# Changing a nanobody against the ribosomal silencing factor RsfS

The surface this nanobody covered on RsfS, from a Spirochaetales bacterium, was a stretch of β-sheet with its neighboring loops and portions of helix. Structures and outcomes alike were computed, and none was tested by experiment.

Target sequence: MEDTSDKQQQTETNEALVQSLGVYLRDLKAKDVVVLDVRNQCSWSDWFVLATYNSQGHLRGIIDELDVWAVAQDVRLGRPKKKQVNEWMLIDWDNIVIHLFSEKARAYYELEKLWFNAPASVYTLSS

Starting nanobody: EVQLVESGGGLVQPGGSLRLSCAASGVTFSIIAKGWFRQAPGKGREFVATHGYGRGGDRTNYADSVKGRFTISRDNAGNSVYLQMNSLRAEDTAVYYCLFFIRPEGYRGIYNAYWGQGTQVTVSS

Co-folded model of the target and the binder:
Amino acid sequence: MEDTSDKQQQTETNEALVQSLGVYLRDLKAKDVVVLDVRNQCSWSDWFVLATYNSQGHLRGIIDELDVWAVAQDVRLGRPKKKQVNEWMLIDWDNIVIHLFSEKARAYYELEKLWFNAPASVYTLSS
Amino acid sequence: EVQLVESGGGLVQPGGSLRLSCAASGVTFSIIAKGWFRQAPGKGREFVATHGYGRGGDRTNYADSVKGRFTISRDNAGNSVYLQMNSLRAEDTAVYYCLFFIRPEGYRGIYNAYWGQGTQVTVSS
């Protein structure tokens, strides 16, 4: 009973944080930034934040800036290294997982359509 | 070097069953999630099932099109994932790919997606 109240407050706090993260990624020129509430659809996270990078240099820049952002928000689980990143990479911040895709991987897998077909909140950030 | 190998595909009649296996080698760090995707000719990869380790323990998710017919499982060592496919239908025909999210050596908080080579499942009379 009391868990429901705490969960609602936690959800609202996390939503504001995740929206801020989405906006931050857009400000870094990531494309197709999408925030998904996956609590009812995913076994290992509450929120997915999807974003598309256009080059390895852009990806490295995004990763570096995410580290700075995470420190500023006091959100930390680990420190990524740039060297071993592939076309679909996850950054695991516990209840938030950031999915970074190359343009090719984003179009090929159509992964947000899988999550969109579930009863989840979808947030699209426009420029 | 991480390698994923699928097996267990084949030709089966509608209503039949197959069990797919995927074994990971070269893994020296934790695996956060495992799953199965499939791809029919000329289409993109489609989510089928996942098994993950979350804050509340093990969880599974299934695409609506396979719920009740497919079951994902793993061995206790965690380096293999299985897909039991029952009541197969023609629309299940696809190449099935396993997917693991694995922390590369020397990283913390980053997991990369690793795909197998795929195994063909054909459901036909």

Numbering runs sequentially along each chain and follows no antibody scheme. Every change was made in the binder, and each design was compared with its parent, the best design up to that point.

## Y107K + G109D

The starting nanobody had no reliable pose, so neither of these CDR3 residues had known partners. Predicted binding showed a loss relative to the parent. The charged variant was just as poorly placed, leaving no contacts to explain the result.

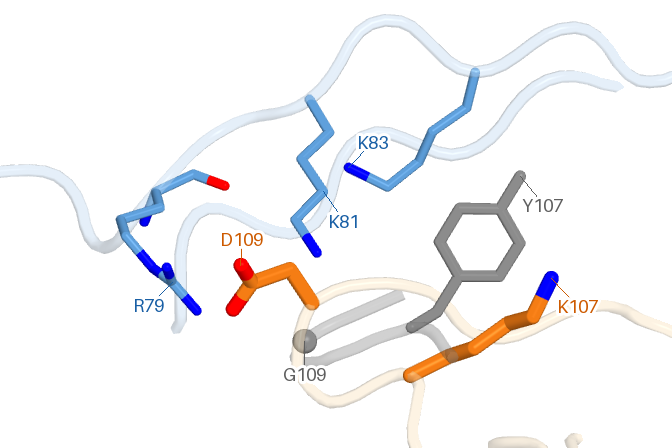
Y107K + G109D near target R79, K81 and K83, with the parent overlaid on the new pose; old side chains are gray, new ones orange and target residues blue. Dashes in these pictures mark polar contacts in a single prediction; the description keeps to bonds found in a majority of the models.

## G54Y + I110R

Neither G54 in CDR2 nor I110 in CDR3 had assignable contacts. The computed verdict was an impaired binder. Again no trustworthy pose emerged to suggest a cause.

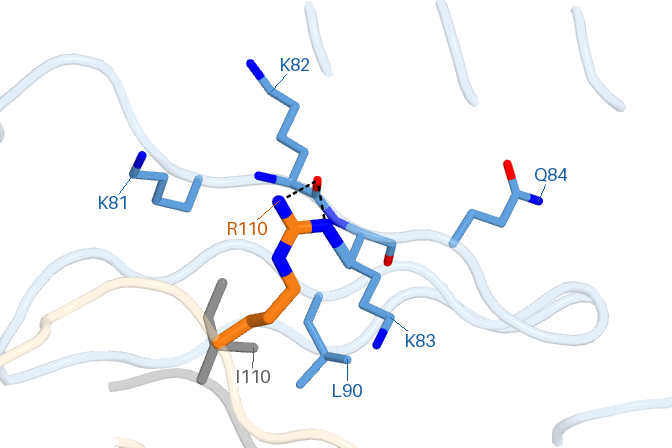
I110R near target K81 to Q84 and L90, with the parent overlaid on the new pose.

## I32F + L99I

I32 in CDR1 and L99 in CDR3 also lacked defined partners. Predicted affinity improved, and this design became the parent. A pose now took shape, with F32 against target W44, L90 and D92, and I99 against target W88. Both probably helped cover exposed hydrophobic surface, though their contributions could not be separated.

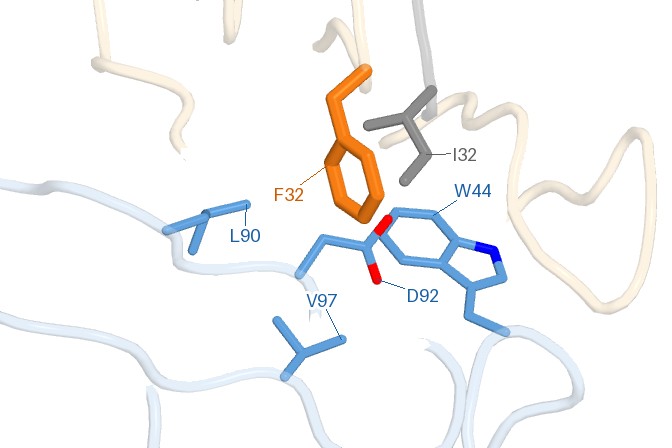
I32F with target W44, L90, D92 and V97.

## Y53N + R55K

In CDR2, Y53 had no consistent contact, while R55 formed salt bridges with target D46 and D94 and lay against D94 and N95. Modelled binding held steady, and the parent was kept. N53 stayed uninvolved, and K55 retained the D46 bridge and leaned on target W44, although binder F37 lost touch with target Y109. Keeping the positive charge may have sufficed here.

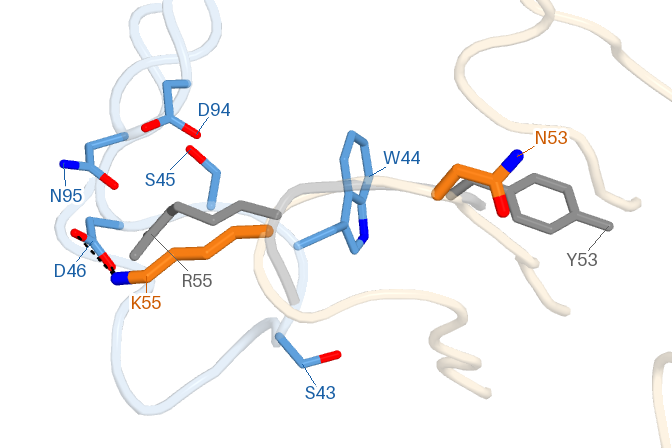
Y53N + R55K with target S43 to D46, D94 and N95.

## A33V + R55Y

A33 in CDR1 made no lasting contact, whereas R55 bridged the two target aspartates. The variant was predicted to lose a great deal of affinity. Its pose became uncertain, plausibly because tyrosine cannot form those salt bridges, though valine may also have disturbed CDR1.

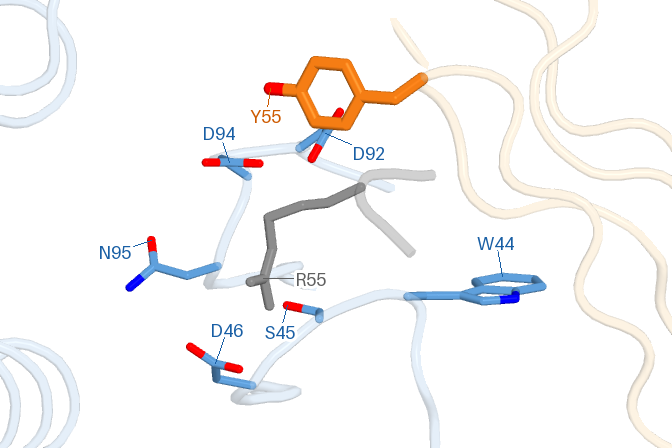
R55Y overlaid on the parent's pose, with target W44, D46, D92 and D94.

## G52I + R108Q

G52 in CDR2 had no regular partner, and R108 in CDR3 only grazed target R76 and L77. The prediction was a gain over the parent, and both changes were carried forward. I52 packed against target W44, while Q108 remained peripheral. Binder R55 gained a salt bridge to target D92 and hydrogen bonds to the backbone of W44 and D94. Better coverage of the tryptophan and less repulsion near target R76 were both possible explanations.

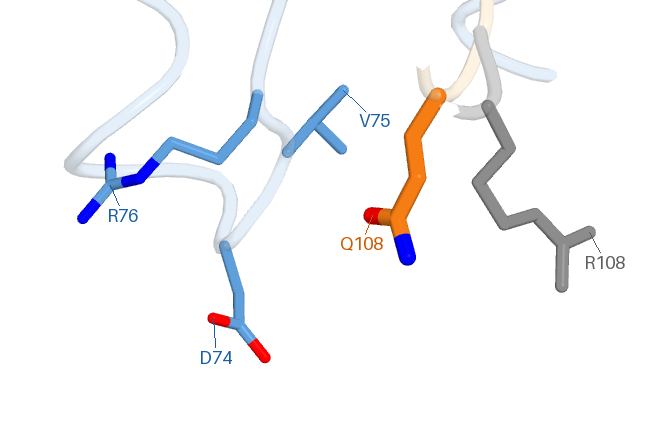
R108Q beside target D74, V75 and R76.

## Q108R + N112D

Q108 brushed target R76 and L77, and N112, further along CDR3, hydrogen-bonded to target Q84 and N86. The models judged this a severely impaired binder, and it had no dependable pose. Aspartate lacks asparagine's side-chain hydrogen-bond donor, which may have mattered, but the restored arginine was also a suspect.

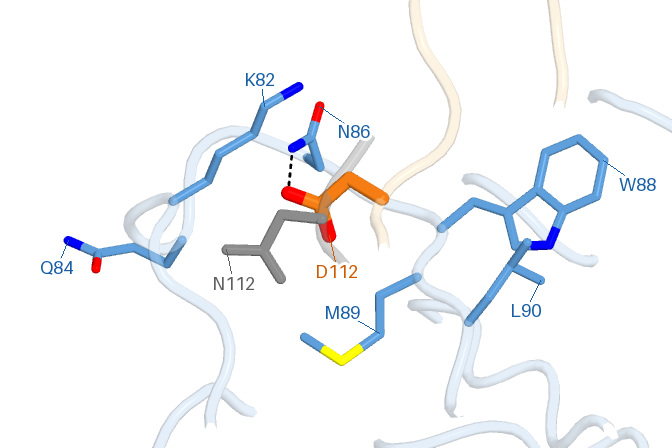
N112D with target K82, Q84, N86 and W88.

## R55K + Q108R

R55 now bridged target D92 and D94 and bonded to the backbone of W44 and D94, while Q108 sat at the margin. Computed affinity fell sharply, and the pose was no longer clear. Lysine had been tolerated earlier, so either this richer network needed arginine's several donors, or R108 did the damage.

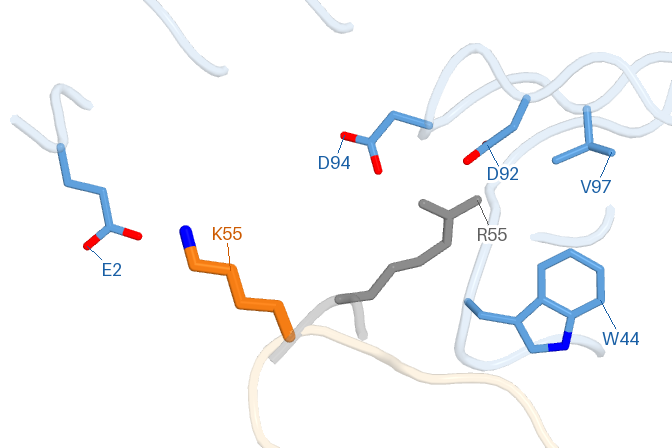
R55K overlaid on the parent's pose, with target W44, D92 and D94.

## F101G + Y107W

In CDR3, F101 rested on target W88 and L90, and Y107 on the target's G78, R79 and P80. Predicted binding deteriorated badly. No convincing pose remained. Glycine removed a ring from the hydrophobic strand, and tryptophan may have fitted the loop poorly.

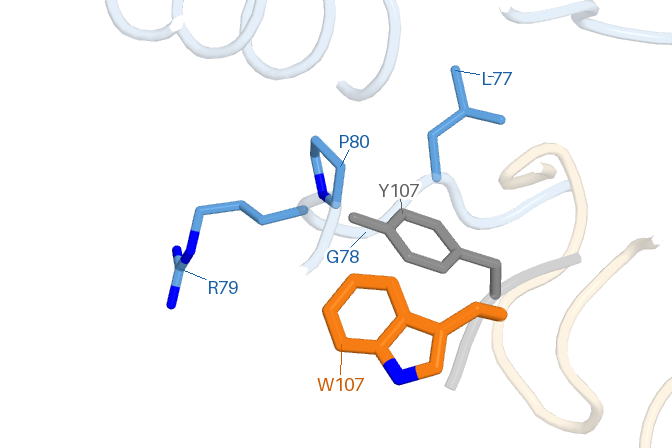
Y107W overlaid on the parent's pose, with target L77 to P80.

## F32H + Y107L

F32 touched target W44, L90 and D92, and Y107 lay along the target's G78 to P80 loop. The variant was expected to give up much of its affinity, and it could not be placed reliably. Histidine is more polar than phenylalanine and leucine lacks a flat ring, so either could have spoiled the packing.

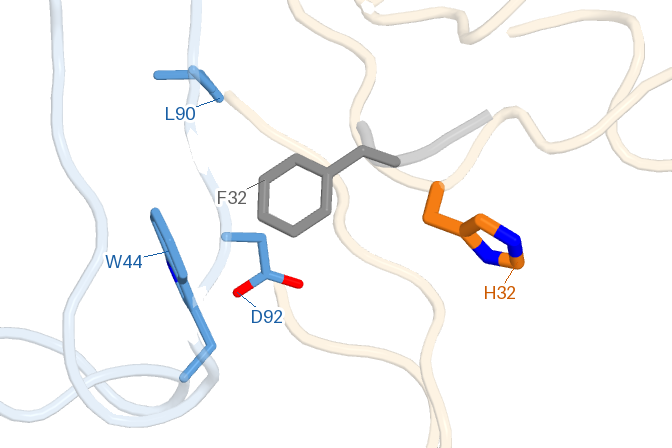
F32H overlaid on the parent's pose, with target W44, L90 and D92.

## F32L + Q108R

F32 spanned target W44, L90 and D92, while Q108 made only glancing contact. The modelled result was a large loss, with no secure pose. Leucine may have been too small for the site. However, every return to R108 had fared badly, always alongside another change, so the blame remained uncertain.

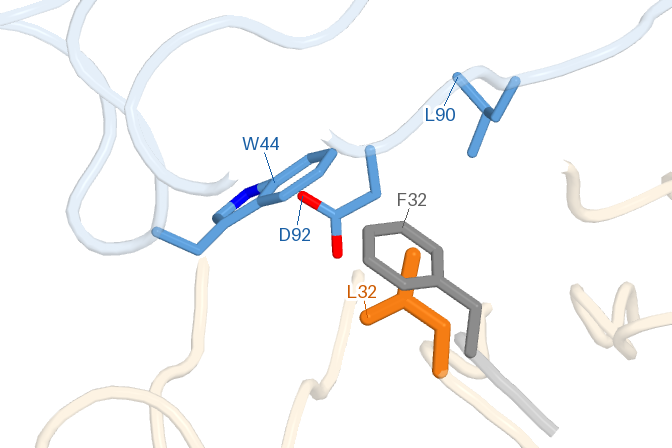
F32L with target W44, L90 and D92.

## F32Y + R59S

Both old residues packed on target W44, and R59 in CDR2 also hydrogen-bonded to the backbone of target S43. The computed verdict was a much weaker binder. The pose shifted: Y32 kept L90 and D92 but left W44, S59 scarcely reached S43 and W44, and binder I110 came off target L77. Uncovering the tryptophan from two sides was a likely cause.

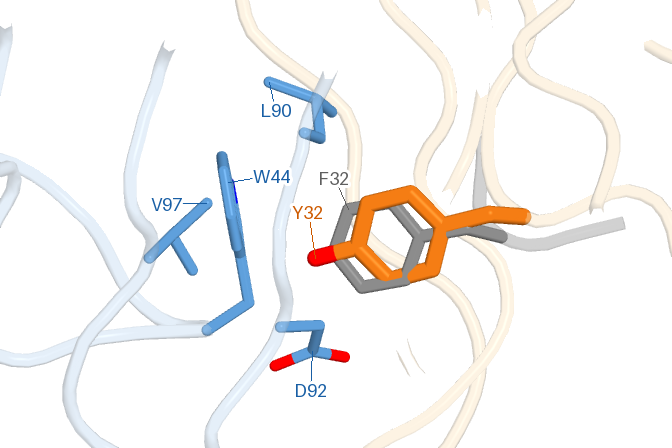
F32Y with target W44, L90, D92 and V97.

## F101Y + A113P

F101 covered target W88 and L90, and A113 in CDR3 packed on W88 and shared a backbone hydrogen bond with it. Predicted affinity was greatly diminished, and the pose was unresolved. Proline has no amide hydrogen and suits strand pairing poorly, making it the likelier cause, although the added hydroxyl was not tested alone.

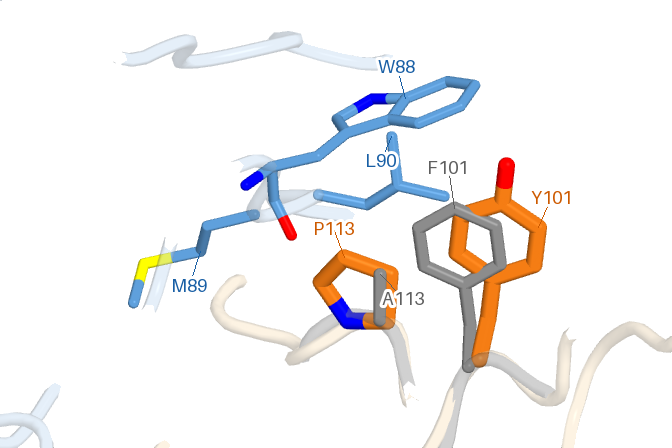
F101Y + A113P overlaid on the parent's pose, with target W88, M89 and L90.

## R55Y + Y107P

R55 engaged target W44, D92 and D94, and Y107 rested on target G78 to P80. Modelled binding worsened drastically, leaving no credible pose. Tyrosine again removed a charge from beside the aspartates, while proline probably sacrificed packing and constrained CDR3.

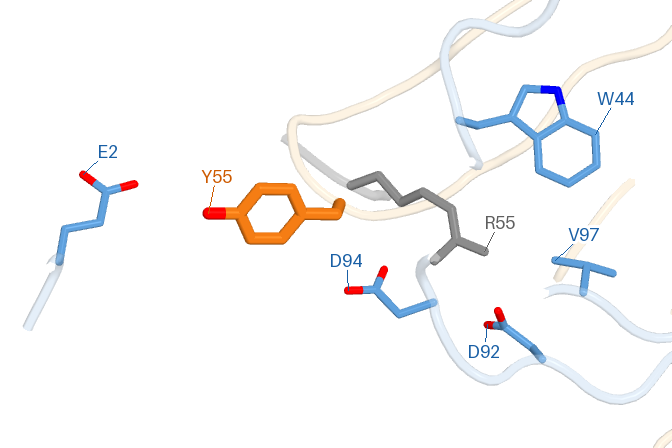
R55Y overlaid on the parent's pose, with target W44, D92 and D94.

## G54R + G109Y

G54 in CDR2 had no stable contact, and G109 in CDR3 made only a backbone hydrogen bond with target D92. The variant was predicted to gain substantial affinity, and it replaced the parent. R54 bridged target D92 and D94, bonded to the D94 backbone and packed on W44. Binder R55 gave up its D92 bridge and backbone bonds, and now engaged target D46 and N95. Binder Y109 kept its backbone bond and added packing on target V75 and L77. Each new side chain seemed to complement nearby surface, but neither was tested alone.

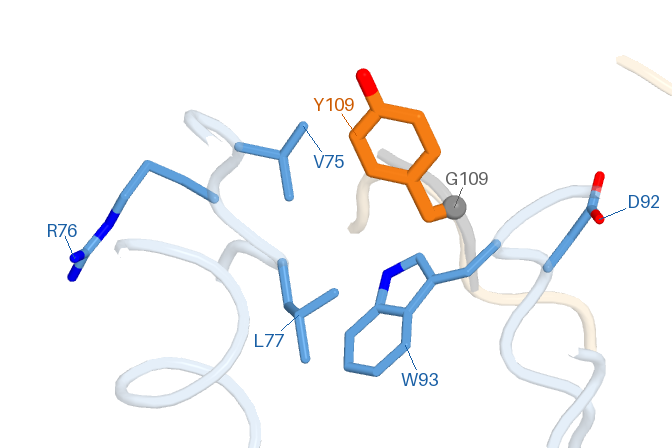
G109Y with target V75, R76, L77, D92 and W93.

## What the target wants from a binder

The best design overall carried I32F + G52I + G54R + L99I + R108Q + G109Y. It had a confidently modelled interface and was predicted to bind far better than the start.

Final nanobody: EVQLVESGGGLVQPGGSLRLSCAASGVTFSIFAKGWFRQAPGKGREFVATHIYRRGGDRTNYADSVKGRFTISRDNAGNSVYLQMNSLRAEDTAVYYCIFFIRPEGYQYIYNAYWGQGTQVTVSS

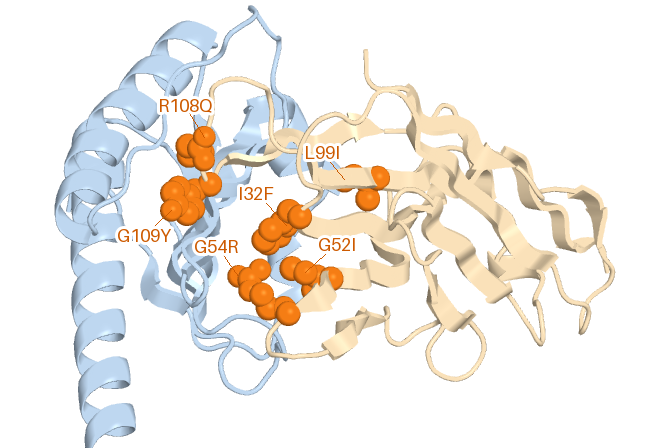
The final complex, with the target pale blue, the binder pale orange and side chains differing from the start as orange spheres.

The predictions favored hydrophobic cover for target W44, W88 and L90, supplied by binder F32, I52, I99 and F101, with R59 also lying on W44. They favored positive charge facing target D46, D92 and D94, from arginines at binder positions 54 and 55.

CDR3 was modelled pairing its backbone with the target strand at W88, L90 and D92, and with the loop at L77, R79 and K81. Tyrosines at binder 107 and 109 and isoleucine at 110 packed around that loop, while the amide of N112 met target Q84 and N86. Framework residues F37, Q39, R45 and F47 extended the contact onto the target's helical Y108, Y109 and L114.

Because changes always came in pairs, the warnings are inferences. The predictions disfavored replacing binder F32, F101 or Y107, removing the charge at 55, shortening R59, restoring arginine at 108, making 112 acidic, or putting proline into the paired stretches of CDR3.